# Replacements in a minibinder against a phage LZ1 protein

The target was the uncharacterized 14.8 kDa protein in the frd-Gp32 intergenic region of Enterobacteria phage LZ1.

Target sequence: MEIGKKYELNPHRIKSFIDISSSNANMVGIIQENGGWFEVKSILSLDGFDYVTEIICANGEIYNDDGMGDDYFELSEEEFYCFREYKEPTSEEDKVEDKVYDVTKIHCIVDENNVDEIIELLRKTFKA

Starting binder sequence: SSEASIAILKSEIAQLKADIEAYKNGEDPNITAESLAEDLTQITMLYEFLKKMGFDDPEEMAQFAEIVQEVAEIVASQ

Predicted structure:
């Protein structure tokens, strides 16, 4: 996650997000009730781990780790995979074909020594 | 919470394995090479987090490498 970028919950991972911690249901409510996406305003890096500590929702409401009870909002790095970058709706989705890289050059056996390199190639191909 | 995230990773790997098999057998037209790669990319974020936390399960790491290879082969065959 990056400061200034917009994110939404991946609908396929809402259950996984709540399974990490049942209190995460409150943060789902915050996001869904305030326009369905947010911009990251603050990230704390502590001991090599990142935490989203402040957001601004689609409707302009701000939530952070100073919030009390149901207004508390903090994402730990283990929760980041539940989110995807929010792209403002455009009139056309004519860029889909331009985002597919040619991966026909993957001809190696994947093992513990090269798995990270193969994953990085797939990320570049699909911009995930 | 690390135990919960490890259990989630194992479940996500198992689901992606099932989706790969469904793709190969033509059982679900909604599963595409692109959707498999997107799911793998997200699962990889959790995997990398757990590695940073000291996750060291060679059997599960080998299963993860296997699904990376299968998805890479599917995408390369496009």
């Amino acid at each position: 996650m990056e400061i200034g970028k917009k994110y939404e919950l991946n609908p396929h991972r809402i259950k996984s997000f709540i399974d990490i911690s049942s209190s995460n249901a409150n943060m789902v409510g915050i996001i869904q009730e305030n326009g369905g996406w947010f911009e990251v305003k603050s990230i704390l890096s502590l001991d090599g781990f990142d935490y989203v500590t402040e957001i601004i929702c689609a409707n302009g409401e701000i939530y952070n780790d100073d919030g009390m009870g149901d207004d508390y909002f903090e994402l730990s790095e283990e929760e980041f995979y539940c989110f995807r970058e929010y792209k403002e709706p455009t009139s056309e989705e004519d860029k889909v074909e331009d985002k597919v890289y040619d991966v026909t050059k993957i001809h190696c056996i994947v093992d513990e020594n090269n798995v990270d390199e193969i994953i990085e190639l797939l990320r570049k191909t699909f911009k995930a | 919470s690390s135990e919960a995230s490890i259990a989630i990773l194992k479940s996500e790997i198992a689901q992606l394995k099932a989706d790969i098999e469904a793709y190969k057998n033509g059982e679900d037209p909604n599963i595409t090479a692109e959707s498999l790669a997107e799911d793998l990319t997200q699962i990889t974020m959790l995997y990398e987090f757990l590695k940073k936390m000291g996750f060291d399960d060679p059997e599960e790491m080998a299963q993860f490498a296997e699904i990376v290879q299968e998805v890479a082969e599917i995408v390369a065959s496009q």

All structures and binding effects were computed from modeled interfaces rather than measured.

## Q42W

The Q42W replacement made the binder's predicted hold on the target much looser. In binder helix 2, Gln42 had hydrogen-bonded to target Asn10, Arg13 and the Tyr81 backbone. With tryptophan, the binder could not be placed reliably, suggesting that the bulky ring did not fit this polar network.

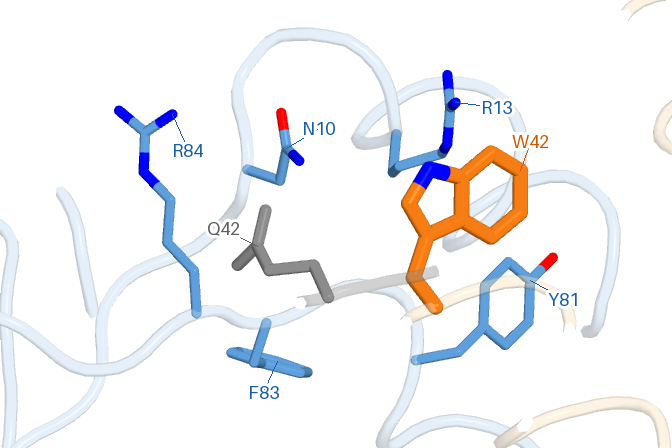
Q42W with target Asn10, Arg13 and Tyr81, showing the old side chain in gray, the new one in orange and target residues in blue. Dashes in these pictures mark polar contacts in a single prediction; the discussion ignores those that don't recur across predictions.

## T41E

The T41E variant's predicted affinity increased greatly. Thr41, in helix 2, had rested against target Arg123 and Ala128, whereas Glu41 formed a salt bridge with target Lys127. An acid plausibly suited this basic end of the target. An unfavorable approach of binder Glu48 to target Asp116 also disappeared. T41E became the incumbent.

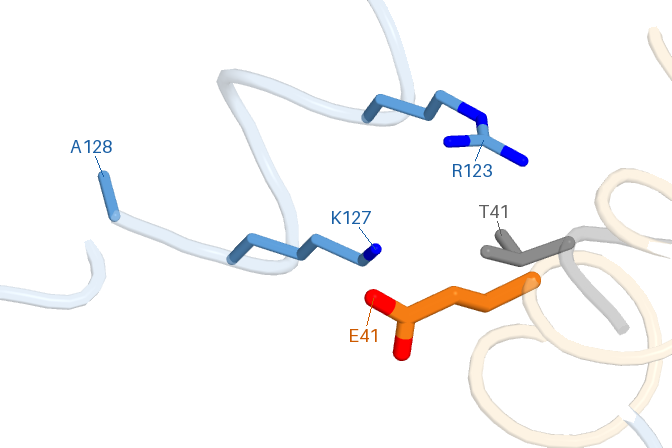
T41E with target Arg123, Lys127 and Ala128.

## S5E

When S5E was modeled, the complex was strongly destabilized. Ser5, in helix 1, had hydrogen-bonded to target Glu78; Glu5 instead brought a like charge against it. Binder Glu12 also lost its hydrogen bond to target Tyr81, and binder Ile8 left target Asp19 and Ile20. In this background, repulsion may have unsettled the helix.

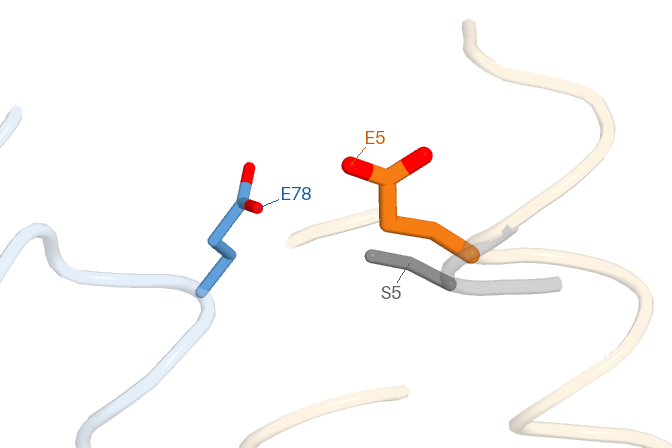
S5E with target Glu78.

## A65K

The A65K variant was predicted to bind less strongly. Ala65, in helix 3, had touched target Val110 and Val115. In a shifted pose, Lys65 met target Asn114 and formed a salt bridge with Glu117. The ion pair apparently did not compensate for the rearrangement and lost nonpolar packing.

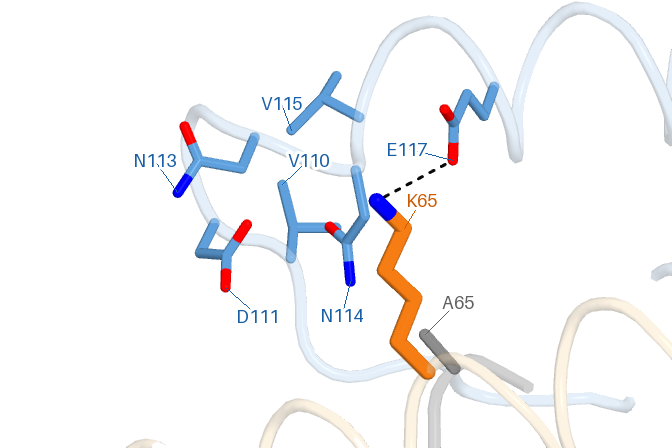
A65K with target Val110, Asn114, Val115 and Glu117.

## A76W

Bearing A76W, the binder was expected to bind far less strongly. Trp76, in helix 3, kept alanine's contact with target Val103, reached Leu121 and Leu122, and hydrogen-bonded to Thr125. However, helix 1 lost contacts with target Ser16, Asp19 and Ile20, so the local gains may have come at a cost elsewhere.

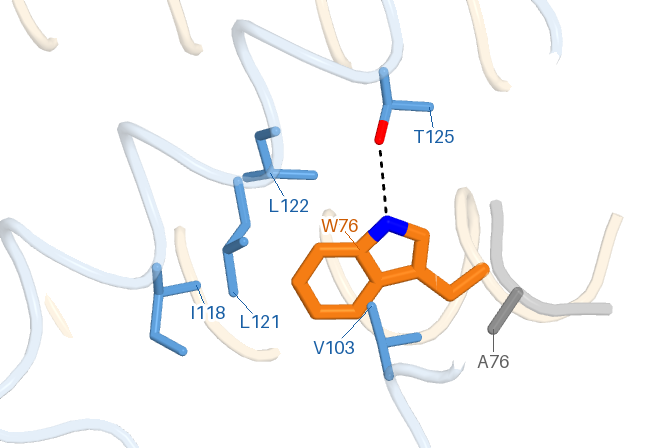
A76W with target Val103, Leu121, Leu122 and Thr125.

## V68W

V68W left the predicted hold neither tighter nor looser. Both valine and tryptophan at this helix 3 position lay against target Leu122. The binder shifted, but the larger ring found no additional partner, and T41E remained the incumbent.

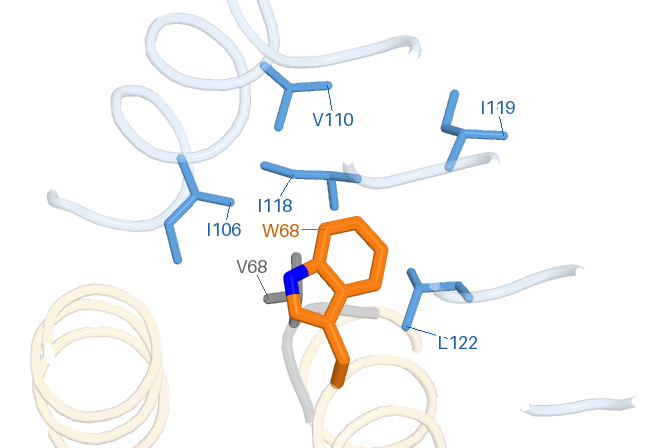
V68W with target Ile118, Ile119 and Leu122.

## E12S

The E12S variant's computed affinity increased. In helix 1, Glu12 had formed a salt bridge with target Arg13 and hydrogen bonds to Ser16 and Tyr81. Ser12 only hydrogen-bonded to Arg13, which also lost its salt bridge with binder Asp39.

In exchange, binder Ile8 moved onto target Tyr81, binder Gln42 met target Phe83, and binder Glu41 paired with target Arg123. The smaller side chain may have let its neighbors settle more favorably. T41E/E12S became the incumbent.

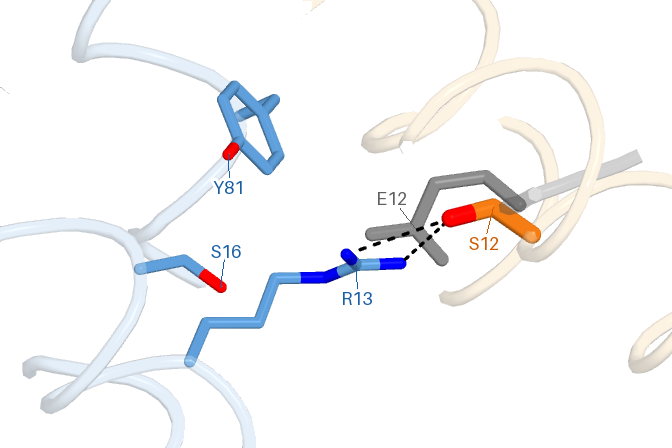
E12S with target Arg13, Ser16 and Tyr81.

## S5E on T41E/E12S

When S5E was modeled on this incumbent, the complex was stabilized. Glu5 again traded serine's hydrogen bond for packing against the like-charged target Glu78, so local contacts did not explain the reversal. Binder Met45 gained a contact with target Met1, and removing Glu12 may have made another acid on helix 1 easier to accommodate. S5E/E12S/T41E was carried forward.

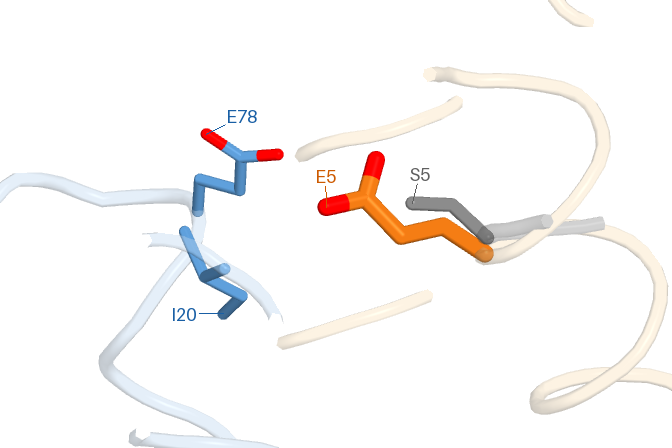
S5E with target Ile20 and Glu78.

## K51V

The K51V variant was predicted to bind about as strongly as the incumbent. Lys51, in helix 2, had lacked a consistent partner, while Val51 touched target Ala128 in an altered pose. This small contact at the chain's end brought no evident benefit, and the replacement was not kept.

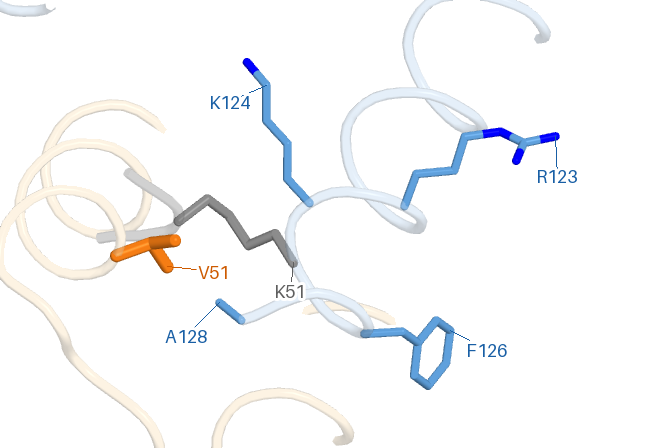
K51V with target Arg123, Lys124, Phe126 and Ala128.

## A37V

Bearing A37V, the binder had essentially unchanged predicted binding strength. Ala37, in helix 2, had made no persistent contact in the incumbent. Val37 reached target Phe126 as the binder moved, but contacts with target Phe83 and Met1 were lost, possibly offsetting the gain. Alanine was retained.

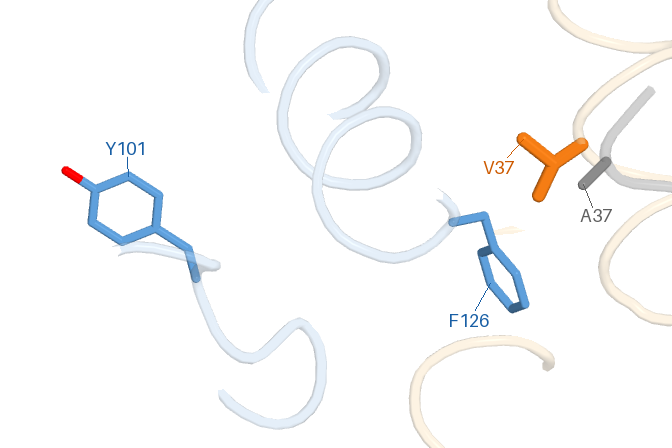
A37V with target Tyr101 and Phe126.

## F49L

F49L made the predicted hold much looser. Binder Phe49, in helix 2, had nestled against the target's own Phe49, Glu77 and Glu78. Leucine touched the same residues, but probably could not reproduce the broad, flat surface that the aromatic ring had offered them.

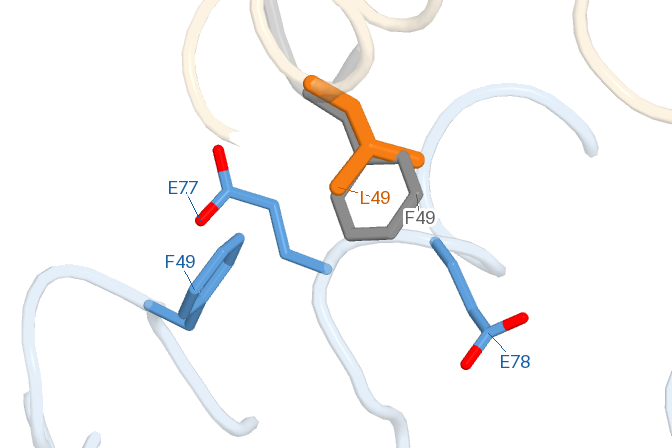
Binder F49L with target Phe49, Glu77 and Glu78.

## V68Y

The V68Y variant's predicted affinity was maintained. Val68 had no lasting target contact in this incumbent, and neither did tyrosine. The pose changed and the backbone of binder Ser77 and Gln78 hydrogen-bonded to target Lys105, without net advantage. Valine stayed.

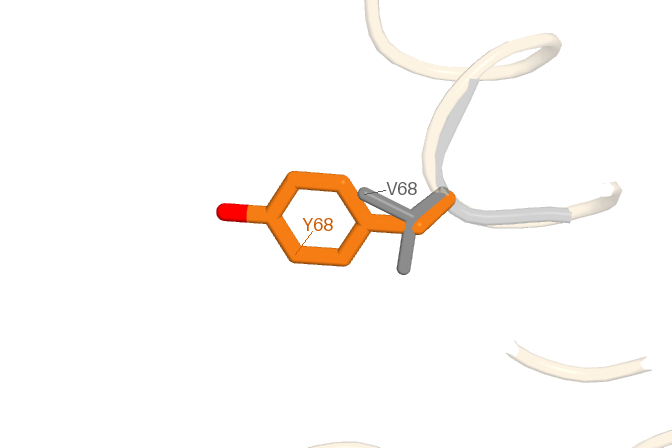
V68Y with the old binder overlaid on the new pose and no target residue near enough to draw.

## F49I

When F49I was modeled, the complex was greatly destabilized. Isoleucine retained the contacts with target Phe49, Glu77 and Glu78, but the binder shifted, separating its Ile8 from target Tyr81 and its Gln42 from target Phe83. As with leucine, hydrophobicity alone seemed insufficient to replace the ring.

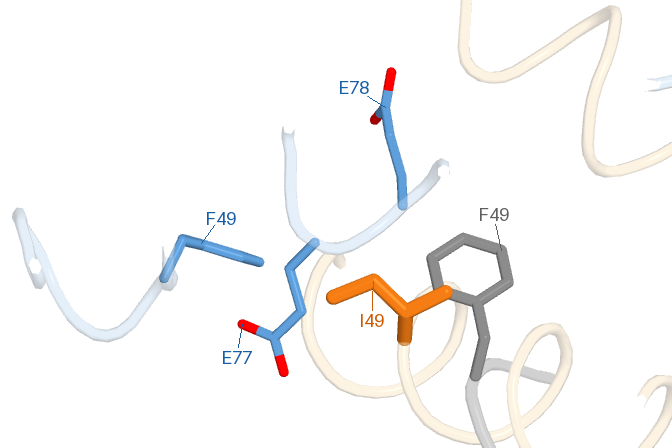
Binder F49I with target Phe49, Glu77 and Glu78.

## V68M

The V68M variant was expected to bind about as strongly as the incumbent. Although the pose moved, methionine, like valine, found no regular partner, and it was not adopted. The tolerance of such different side chains suggested that position 68 contributed little.

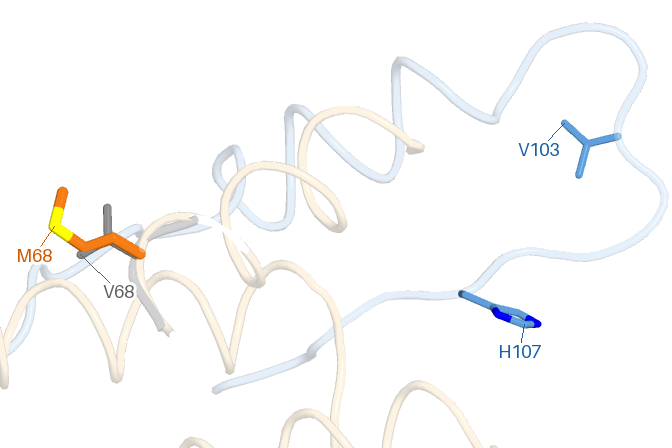
V68M with target Val103 and His107.

## F49N

Bearing F49N, the binder was predicted to bind far less strongly. No dependable arrangement of the complex emerged, so new contacts could not be assigned. Small, polar asparagine presumably failed to replace the ring's packing against target Phe49, Glu77 and Glu78.

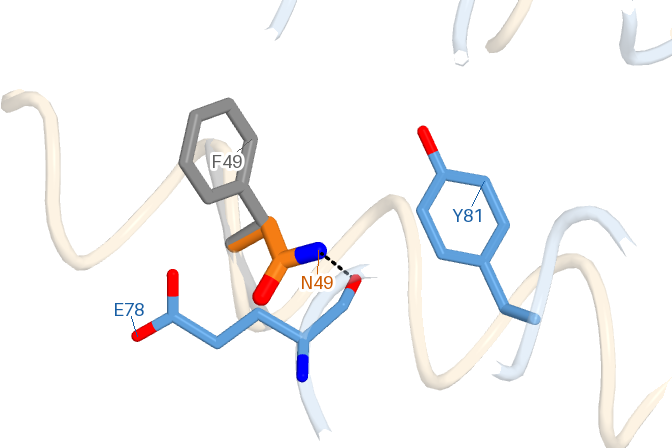
Binder F49N with target Glu78 and Tyr81, the old binder overlaid on the new pose.

## L46Y

L46Y left the modeled hold neither tighter nor looser. Both side chains at this helix 2 position leaned on target Tyr81. The shifted binder gained contact with target Phe126 but lost the hydrogen bond between its Ser12 and target Arg13, among other changes that may have canceled out. Leucine was retained.

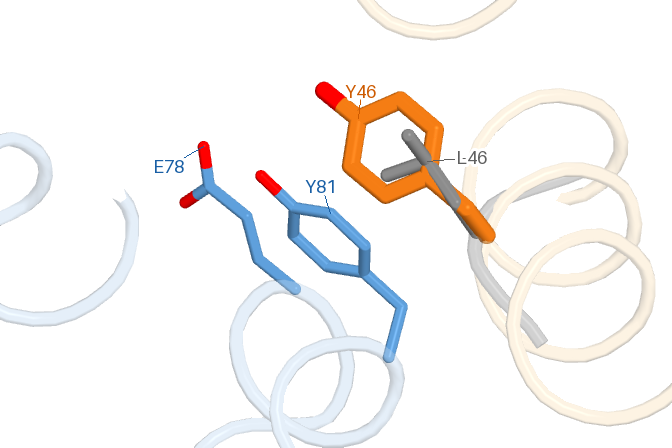
L46Y with target Glu78 and Tyr81.

## S5E/E12S/T41E

The best design overall carried S5E/E12S/T41E. It had a confidently modeled interface and was predicted to bind far more strongly than the starting binder.

Final sequence: SSEAEIAILKSSIAQLKADIEAYKNGEDPNITAESLAEDLEQITMLYEFLKKMGFDDPEEMAQFAEIVQEVAEIVASQ

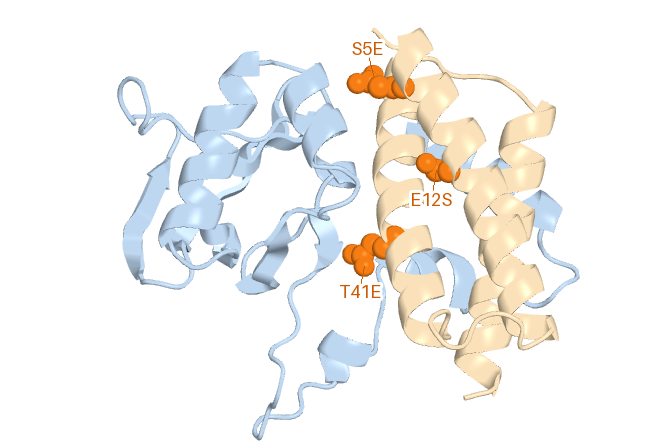
The final complex, with the target in pale blue, the binder in pale orange and the S5E/E12S/T41E side chains as orange spheres.

The predictions favored an interface carried by binder helix 2. Its Gln42 hydrogen-bonded to target Asn10 and lay against Tyr81 and Phe83, while its aromatic Phe49 covered target Phe49, Glu77 and Glu78. Around these, binder Met45, Leu46 and Met53 supplied nonpolar packing, with tyrosine also tolerated at 46, and binder Lys52 paired with target Glu77. Positions 45, 52 and 53 were not varied.

On helix 1, the predictions favored a small polar serine at 12 beside target Arg13, and glutamate at 5 only once that serine was present. They also favored glutamate at 41, although its salt bridges to the target's basic tail were not among the final model's contacts, leaving the mechanism uncertain.

The replacements to avoid, according to the models, were tryptophan at binder position 42 or 76, lysine at 65, and loss of the aromatic ring at 49. Valine at 37 or 51 and larger side chains at 68 offered no predicted gain.